Q: Which surface of the target does this binder cover? The target is a DUF2218 domain-containing protein from Pseudomonas, and the binder is a 94-residue minibinder.
Target sequence: MPESSTQIATDNPQRLITRLSNHWAHKFPVTRGEGRSEISLSLGLCQLEAHGTTLRVRLKGEEDALRQLETVVASHLQRMAAEPLPEFIWNPSHPDSTRSNP
Starting binder sequence: MNLSEEEKEKEIVRLLKNGEVKYDFGSDFFEFDGYDPEFLKELIELVKSLGAKELETGDEDVYVFKLYNKKIKKIIIYEIFVNKKKKKVFLYII

A model of the two together, with the target as the first chain:
């Protein structure tokens, strides 16, 4: 399954995880753990982890849905952040499989 | 959008005048430019006046309210995010 990930420098990554998780928990299944959360969105899976002052985001889904999921997650985090967030740079978590066009 | 949802949105926007209704990933939300503490207080009081109960968030810049609408037999969530640096307030109705 295609994956995409990013790491964002932020003073309080747990605060962002909590904000996003609580927001989407009203509509989607959310599983939480220590310093992490997993949100089962209609577009795919969104995994969030806090590591010091770094927020790690990992997305999993079909290729076309994954591009939209990147946009949706980034816009929500930017809106919810108390401080400005750096530009989101998304990287594949696995080597690109063949460039299949669904 | 049903009539009840539209009436709530219009009432909120009408009273505050600064709001702009936006749509993002299947959710309607209001974006208000020009945050100040009095505006936030008035928005919170408006939501409470609808009968919604405030829930603890643990976040000084996030407010959540729950209203059970007996007519449609659904829970309505009002969620407010405050961004003091960008001077914006976001209101989600879920």
């Amino acid at each position: 399954m295609p994956e995409s990930s990013t790491q964002i420098a932020t003073d309080n990554p747990q605060r962002l995880i909590t904000r996003l998780s609580n927001h989407w928990a009203h509509k989607f299944p959310v599983t939480r753990g220590e310093g992490r959360s997993e949100i089962s969105l209609s577009l795919g899976l969104c995994q969030l982890e806090a590591h010091g002052t770094t927020l790690r985001v990992r997305l999993k889904g079909e290729e076309d849905a994954l591009r939209q999921l990147e946009t949706v997650v980034a816009s929500h985090l930017q809106r919810m952040a108390a401080e400005p967030l750096p530009e989101f740079i998304w990287n594949p978590s696995h080597p690109d499989s063949t460039r299949s066009n669904p | 959008m049903n009539l009840s949802e539209e009436e709530k949105e219009k009432e909120i926007v009408r009273l505050l005048k600064n709001g702009e209704v936006k749509y993002d990933f299947g959710s309607d939300f209001f974006e208000f430019d020009g945050y100040d503490p009095e505006f936030l207080k008035e928005l919170i009081e408006l939501v409470k006046s609808l009968g919604a109960k405030e829930l603890e968030t643990g976040d000084e810049d996030v407010y959540v309210f729950k209203l059970y609408n007996k007519k449609i037999k659904k829970i309505i969530i009002y969620e407010i995010f405050v961004n003091k640096k960008k001077k914006k307030v976001f209101l989600y109705i879920i």

A: It covers a largely basic face with a nonpolar patch at one side. The target's R19, H23 and W24 lie on one helix, H26, K27 and F28 on the loop after it, and Q68, V72, H76, R79 and M80 on another helix. W24, F28, L41, L43 and V72 form the nonpolar patch. The binder meets this face mostly with its strands and the loops between them. Structures and outcomes alike are computed by a model; nothing here has been measured.

Q: Trial 1 is D24W+D61E. In the template, D24 on the binder's first strand hydrogen-bonds to the target's S75, packs against H76 and forms a salt bridge with R79. D61, in a loop, forms a salt bridge with R15. Is the pair favourable or unfavourable for binding?

A: Unfavourable, by a large predicted margin, so the template stays. The model settles on no reliable pose, which leaves no new contacts to read. D24W swaps an acid for a bulky neutral ring beside R79, a likely cost, while D61E at least keeps its charge. The two edits can't be separated here.

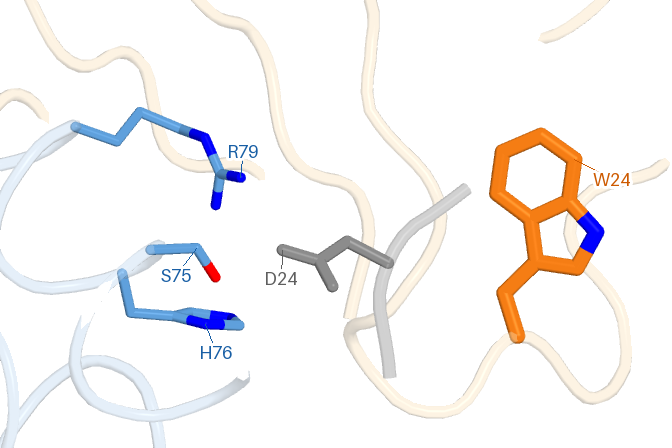
D24W laid onto the earlier design's pose, with the old side chain in gray, the new one in orange and the target's S75, H76 and R79 in blue. Only one of the repeated predictions is pictured each time, with dashes for its possible hydrogen bonds; the text counts only contacts that most of the models share.

Q: Trial 2 is D24A+E60A. D24 has the same three partners, and E60, in the loop beside D61, makes only slight contact with the target's R15. I need a binder at least as good as the template. Does this one clear that bar?

A: No, it is predicted to fall far short, and the template is kept. Again there is no trustworthy pose. Alanine has neither charge nor polar group, so the links to S75 and R79 would be gone. That probably matters more than E60's faint contact, though the trial doesn't isolate it.

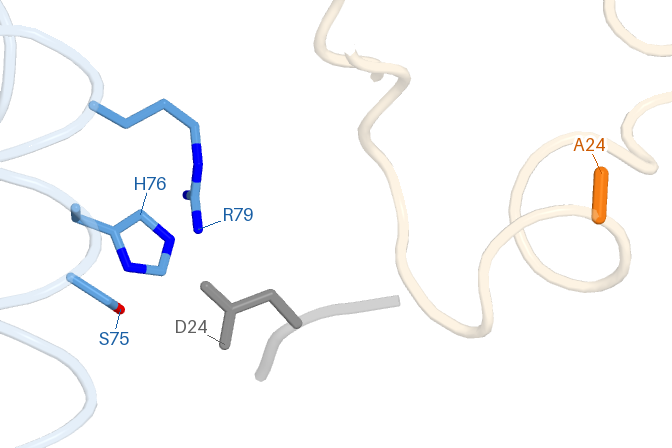
D24A laid onto the earlier design's pose, near the target's S75, H76 and R79.

Q: Trial 3 is V62T alone. V62 is on the binder's third strand, where it packs against the target's R19. Real talk, is V62T bad news for binding?

A: Yes, predicted binding suffers plainly, and the template doesn't change. T62 now hydrogen-bonds to R19 instead of packing on it. The likely reading is that this one polar contact doesn't repay the lost nonpolar one.

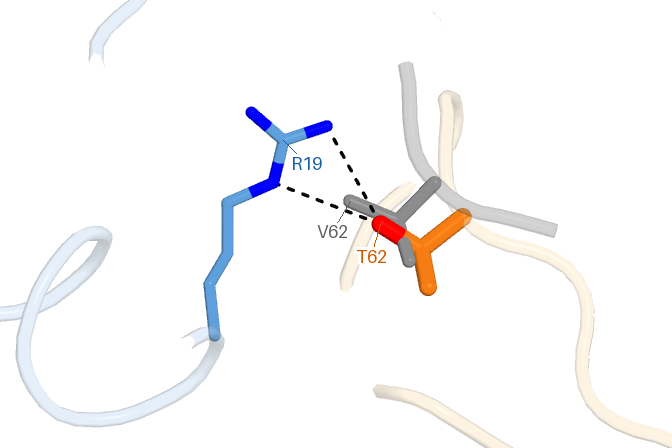
V62T beside the target's R19.

Q: Trial 4 is F29W+L55I+T57V. F29, on the second strand, packs against the target's R79. L55 and T57 sit in a loop and have no steady contact with the target. Favourable or unfavourable?

A: Unfavourable: the prediction is plainly worse, and the template stands. W29 still packs on R79, and positions 55 and 57 still touch nothing. Salt bridges from the binder's D59 and D61 to R15 disappear, as does the hydrogen bond from S27 to K27. Tryptophan's extra bulk may be to blame, but three edits arrived together.

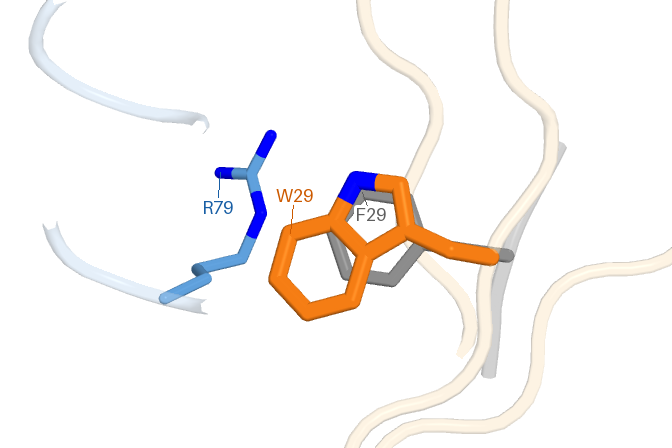
F29W beside the target's R79.

Q: Trial 5 is F81L. F81 is on the fourth strand and packs against the target's R19 and M80. Is the variant at least as good as the template?

A: Yes, and it is predicted to surpass it, so L81 joins the template. The new side chain packs on R79 and M80 rather than R19 and M80. A smaller nonpolar residue seems to fit better here. The contacts tell only part of the story, since the salt bridges from D59 and D61 to R15 are lost in this model.

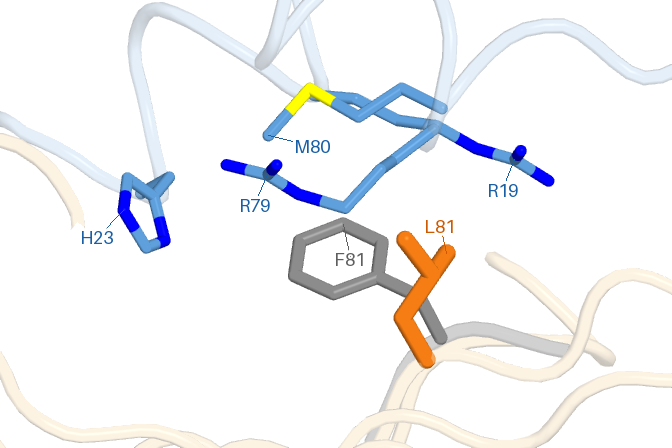
F81L among the target's R19, H23, R79 and M80.

Q: Trial 6 is F25P+F29Y+I77V. F25, in a loop, covers the target's W24, F28, L41, L43 and V72. F29 packs on R79, and I77, on the fourth strand, packs on H26. Is this bad news for binding?

A: Yes, very: predicted binding drops a long way, and the template is unchanged. Y29 keeps its packing on R79 and adds a hydrogen bond to it, and V77 still packs on H26. P25, though, reaches only V72. Uncovering most of the nonpolar patch is the likeliest cause, though not a proven one with three edits in play.

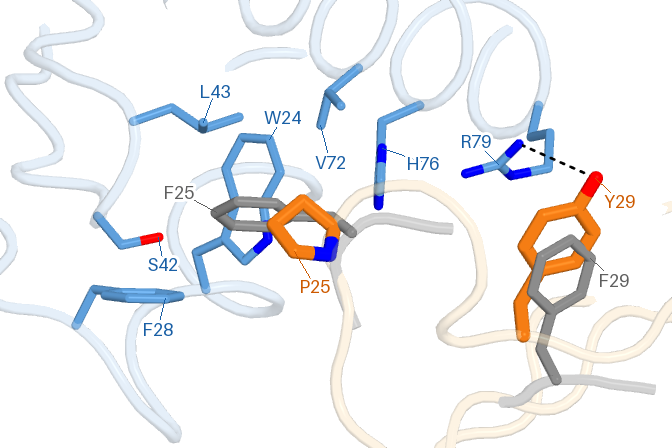
F25P and F29Y near the target's W24, F28, S42, L43, V72, H76 and R79.

Q: Trial 7 returns to position 29 with F29Q alone. The template still has F29 packed against the target's R79. Favourable or unfavourable?

A: Unfavourable, with a large predicted loss, so F29 remains in the template. Q29 hydrogen-bonds to R79 but no longer packs on it. D24 also loses its contacts with H76, and V62 its packing on R19. A polar, non-aromatic side chain appears to be a poor substitute for the ring.

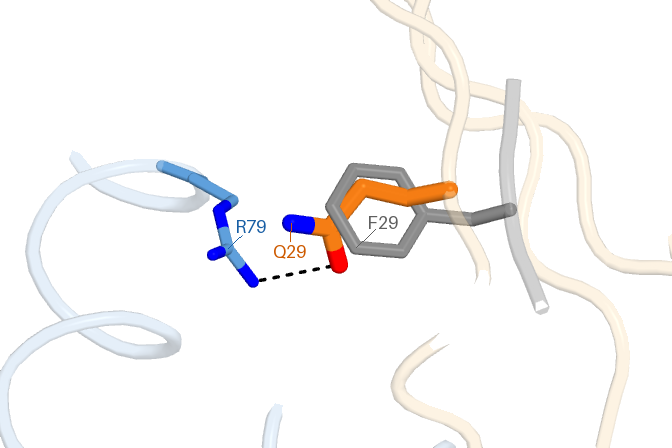
F29Q beside the target's R79.

Q: Trial 8 is F25P+G26L+F90Y. F25 covers the nonpolar patch as before, its loop neighbour G26 makes only marginal contact with the target's K27, and F90, on the fifth strand, packs on R79. Does this variant clear the bar?

A: Yes, it is predicted to be plainly better, and all three edits enter the template. P25 packs on Q68 and V72, while L26 packs on W24, L41, L43 and V72. Y90 still packs on R79. Leucine probably takes over much of the nonpolar cover that F25 gave, but the gain belongs to the three edits jointly.

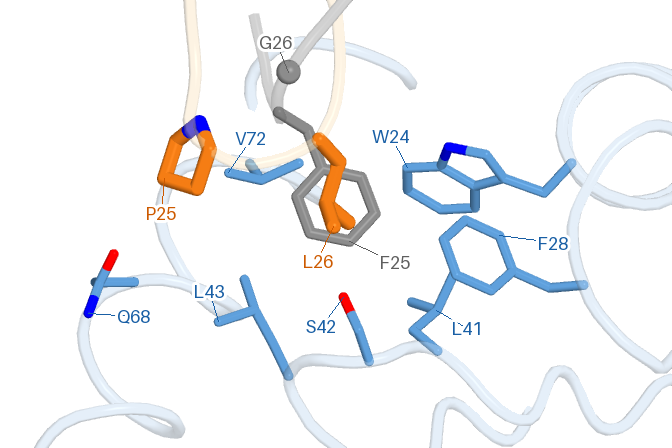
F25P and G26L over the target's W24, F28, L41, S42, L43, Q68 and V72.

Q: Trial 9 is L55K. L55 sits in a loop with no steady contact with the target. Is a lysine there bad news?

A: No, it's neutral news: predicted binding is about the same, and the template keeps L55. K55 touches nothing on the target either, which fits the flat result. Elsewhere, the binder's K85 stops packing on E83, with no visible penalty.

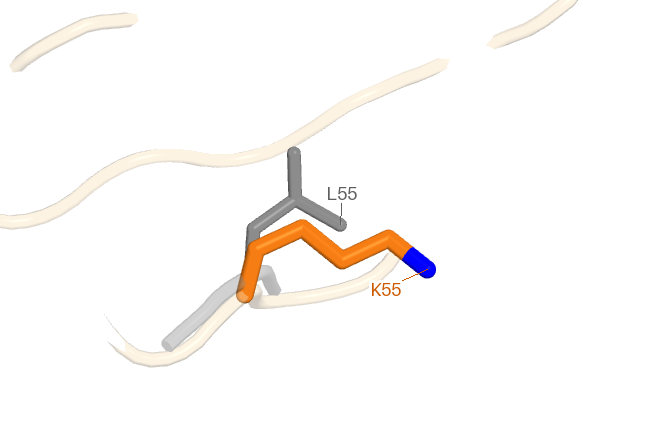
L55K, with no target residue close enough to be drawn.

Q: Trial 10 is N83W+Y90E. The side chain of N83, on the fourth strand, hydrogen-bonds to the target's backbone at R79 and A81. Y90 packs on the side chain of R79. Favourable or unfavourable?

A: Unfavourable, and heavily so in the prediction. The template holds, and the variant has no dependable pose. Tryptophan lacks the amide that N83 uses, and glutamate, though its charge could suit R79, lacks an aromatic ring. Either change could be the damaging one.

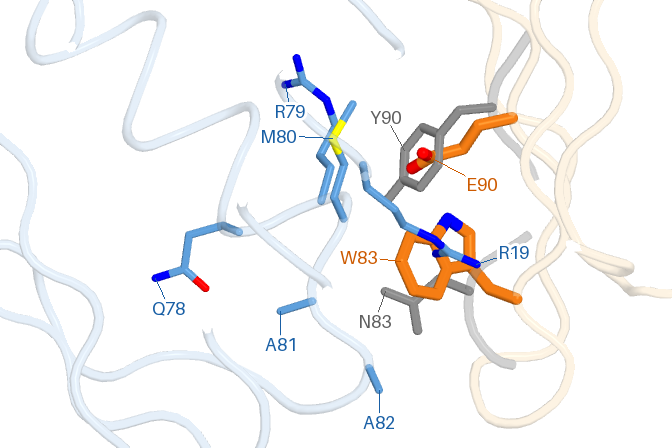
N83W and Y90E near the target's R19, Q78, R79, M80, A81 and A82.

Q: Trial 11 is F29Y+I77V+Y78F. F29 packs on the target's R79 and I77 on H26. Y78, next along the fourth strand, has no steady contact with the target. Is this at least as good as the template?

A: Yes, it roughly matches it in the prediction, but with no clear gain the template isn't replaced. Y29 packs on R79 and hydrogen-bonds to it, V77 still packs on H26, and F78 touches nothing. Keeping an aromatic ring at 29 probably explains why little changes. F29Y and I77V were also in trial 6, so their mildness here adds to the suspicion about F25P there, though the template has since changed.

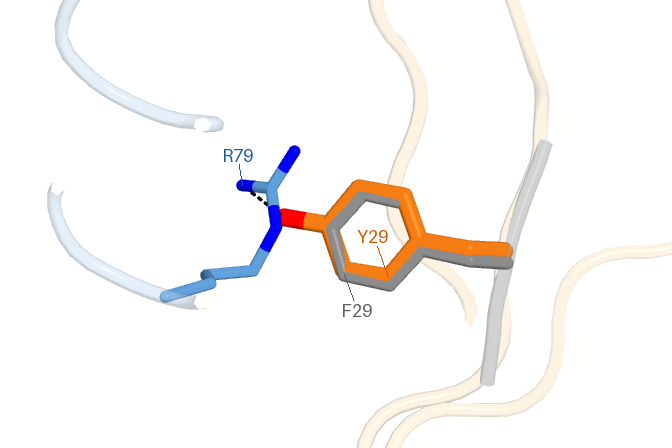
F29Y beside the target's R79.

Q: Trial 12 is K85A+K86V, in the loop after the fourth strand. K85 packs on the target's A82 and E83 and forms a salt bridge with E83. The side chain of K86 hydrogen-bonds to the backbone of Q78. Is losing both lysines bad news?

A: No, the prediction is neutral, and the template keeps its lysines. A85 has only a trace of contact with A82, and V86 has none with the target. The lost contacts, salt bridge included, seem to contribute little, perhaps because they lie at the edge of the interface.

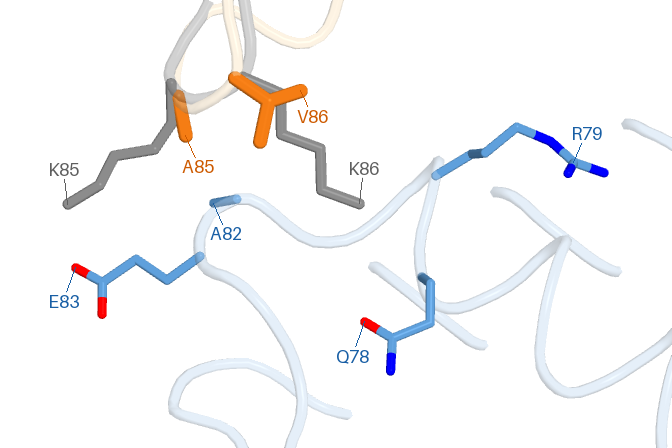
K85A and K86V near the target's Q78, R79, A82 and E83.

Q: Trial 13 is D28V+I77V. D28, on the second strand, has no steady contact with the target, and I77 packs on H26. Favourable or unfavourable?

A: Favourable: predicted binding is plainly better, and both edits join the template. V28 still touches nothing, and V77 packs on H26 just as I77 did. The contacts therefore don't explain the gain. I77V was part of a neutral set in trial 11, which hints at D28V, but no trial tests that edit alone.

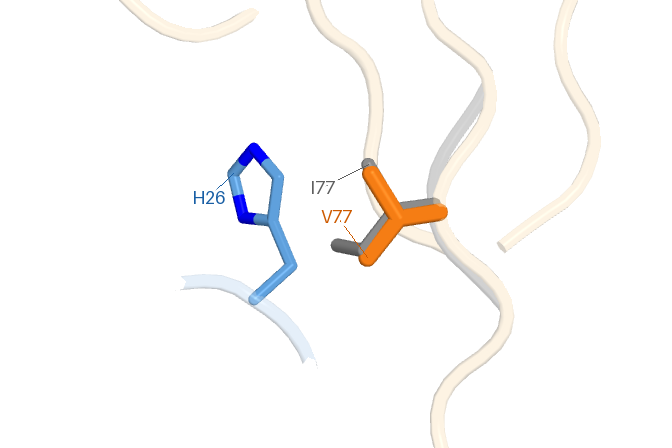
I77V beside the target's H26.

Q: Trial 14 is F29L+D61E+E79R. F29 packs on the target's R79, and D61 forms a salt bridge with R19. E79, on the fourth strand, hydrogen-bonds to H23 and packs on it. Does the variant hold level with the template?

A: No, it is predicted to fall far short, and the template stays put. No pose is reliable enough to give new contacts. E79R places a positive charge among basic target residues, a probable source of repulsion, and F29L removes a ring. The shares of blame can't be divided.

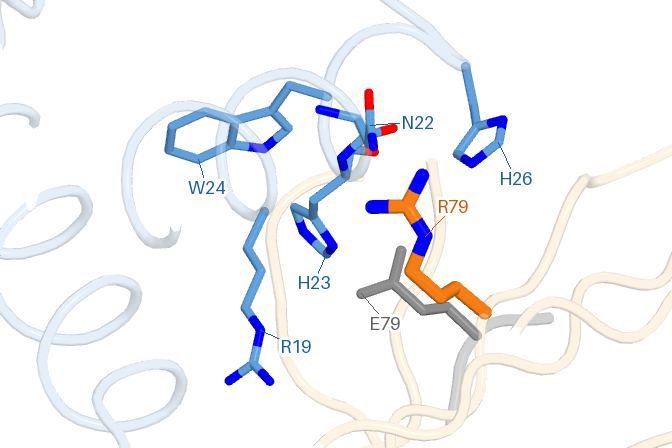
E79R laid onto the earlier design's pose, near the target's R19, N22, H23, W24 and H26.

Q: Trial 15 is K86M. The side chain of K86 hydrogen-bonds to the backbone of the target's Q78. Is methionine bad news there?

A: No, it's neutral: predicted binding barely moves, and K86 remains in the template. M86 gives up the hydrogen bond and packs on P84 instead. One modest contact seems to replace another.

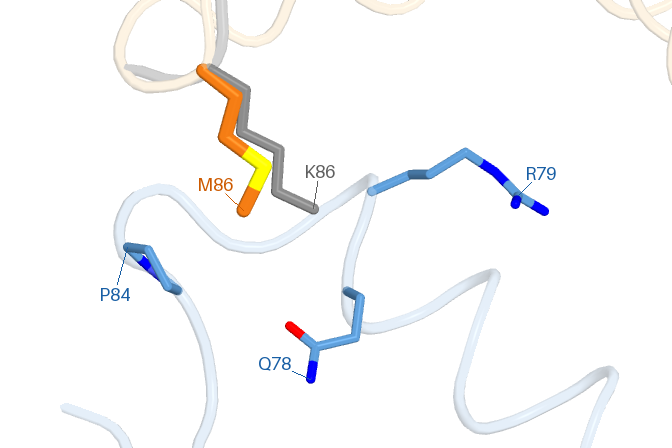
K86M near the target's Q78, R79 and P84.

Q: Trial 16 is K86R, at the same position, with the same hydrogen bond to Q78's backbone at stake. Favourable or unfavourable?

A: Neither; the prediction looks neutral, and the template is unaltered. R86 keeps the bond to Q78's backbone, adds one to its side chain and packs on it. Even these extra contacts bring no clear gain, in line with a position that matters little.

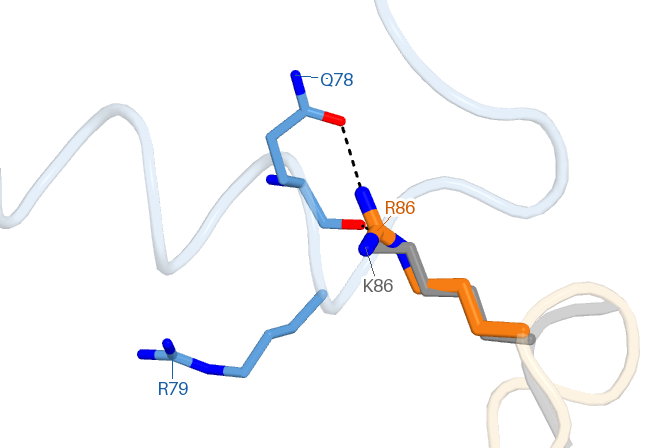
K86R beside the target's Q78 and R79.

Q: Trial 17 is Y23K. Y23 is on the first strand, just before D24, and has no steady contact with the target. Does the variant clear the bar?

A: Yes, it about matches the template in the prediction, without improving on it, so Y23 stays. K23 makes no steady contact either, consistent with a position that plays no direct part in the interface.

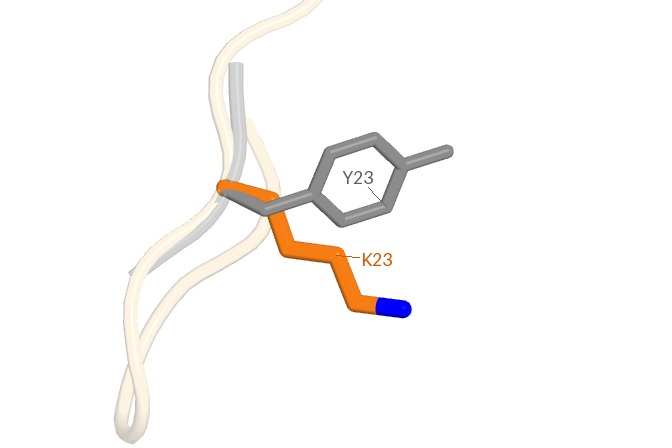
Y23K, with no target residue close enough to be drawn.

Q: Which design is the best overall, then?

A: The template as trial 13 left it, carrying F25P, G26L, D28V, I77V, F81L and F90Y. It is predicted to bind far better than the starting design, with a confidently modelled interface.
Final binder sequence: MNLSEEEKEKEIVRLLKNGEVKYDPLSVFFEFDGYDPEFLKELIELVKSLGAKELETGDEDVYVFKLYNKKIKKIIVYEILVNKKKKKVYLYII

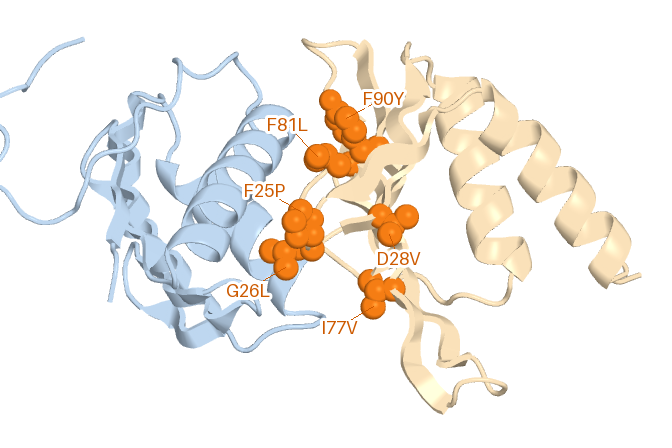
The whole final complex, target in pale blue and binder in pale orange, with the side chains that differ from the start as orange spheres.

Q: What does this target want from a binder?

A: The predictions favor nonpolar cover on the patch formed by W24, L41, L43 and V72. L26 supplies most of it, with P25 alongside. Proline at 25 without leucine at 26 was in a set that failed badly.

Around R79 they favor aromatic side chains. At 29, phenylalanine or tyrosine suits, glutamine alone is very costly, and tryptophan and leucine appeared only in losing sets. At 90, tyrosine came in with a winning set and glutamate with a losing one. At 81, leucine beats phenylalanine over M80, and at 62, valine beats threonine.

The basic face also calls for acids. D24 and E79 look important, since every set that replaced either one failed badly, though never as a single edit. D59 and D61 form salt bridges with R19 in the final model; D61E appeared only in failing sets, and D59 is untested. N83, which hydrogen-bonds to the target's backbone, is best kept, with the same doubt.

Positions 23, 55, 85 and 86 look tolerant, and 77 accepts isoleucine or valine. The benefit that came with V28 remains unexplained. What to avoid is added positive charge facing the basic helix, loss of the ring at 29, and a bare nonpolar patch.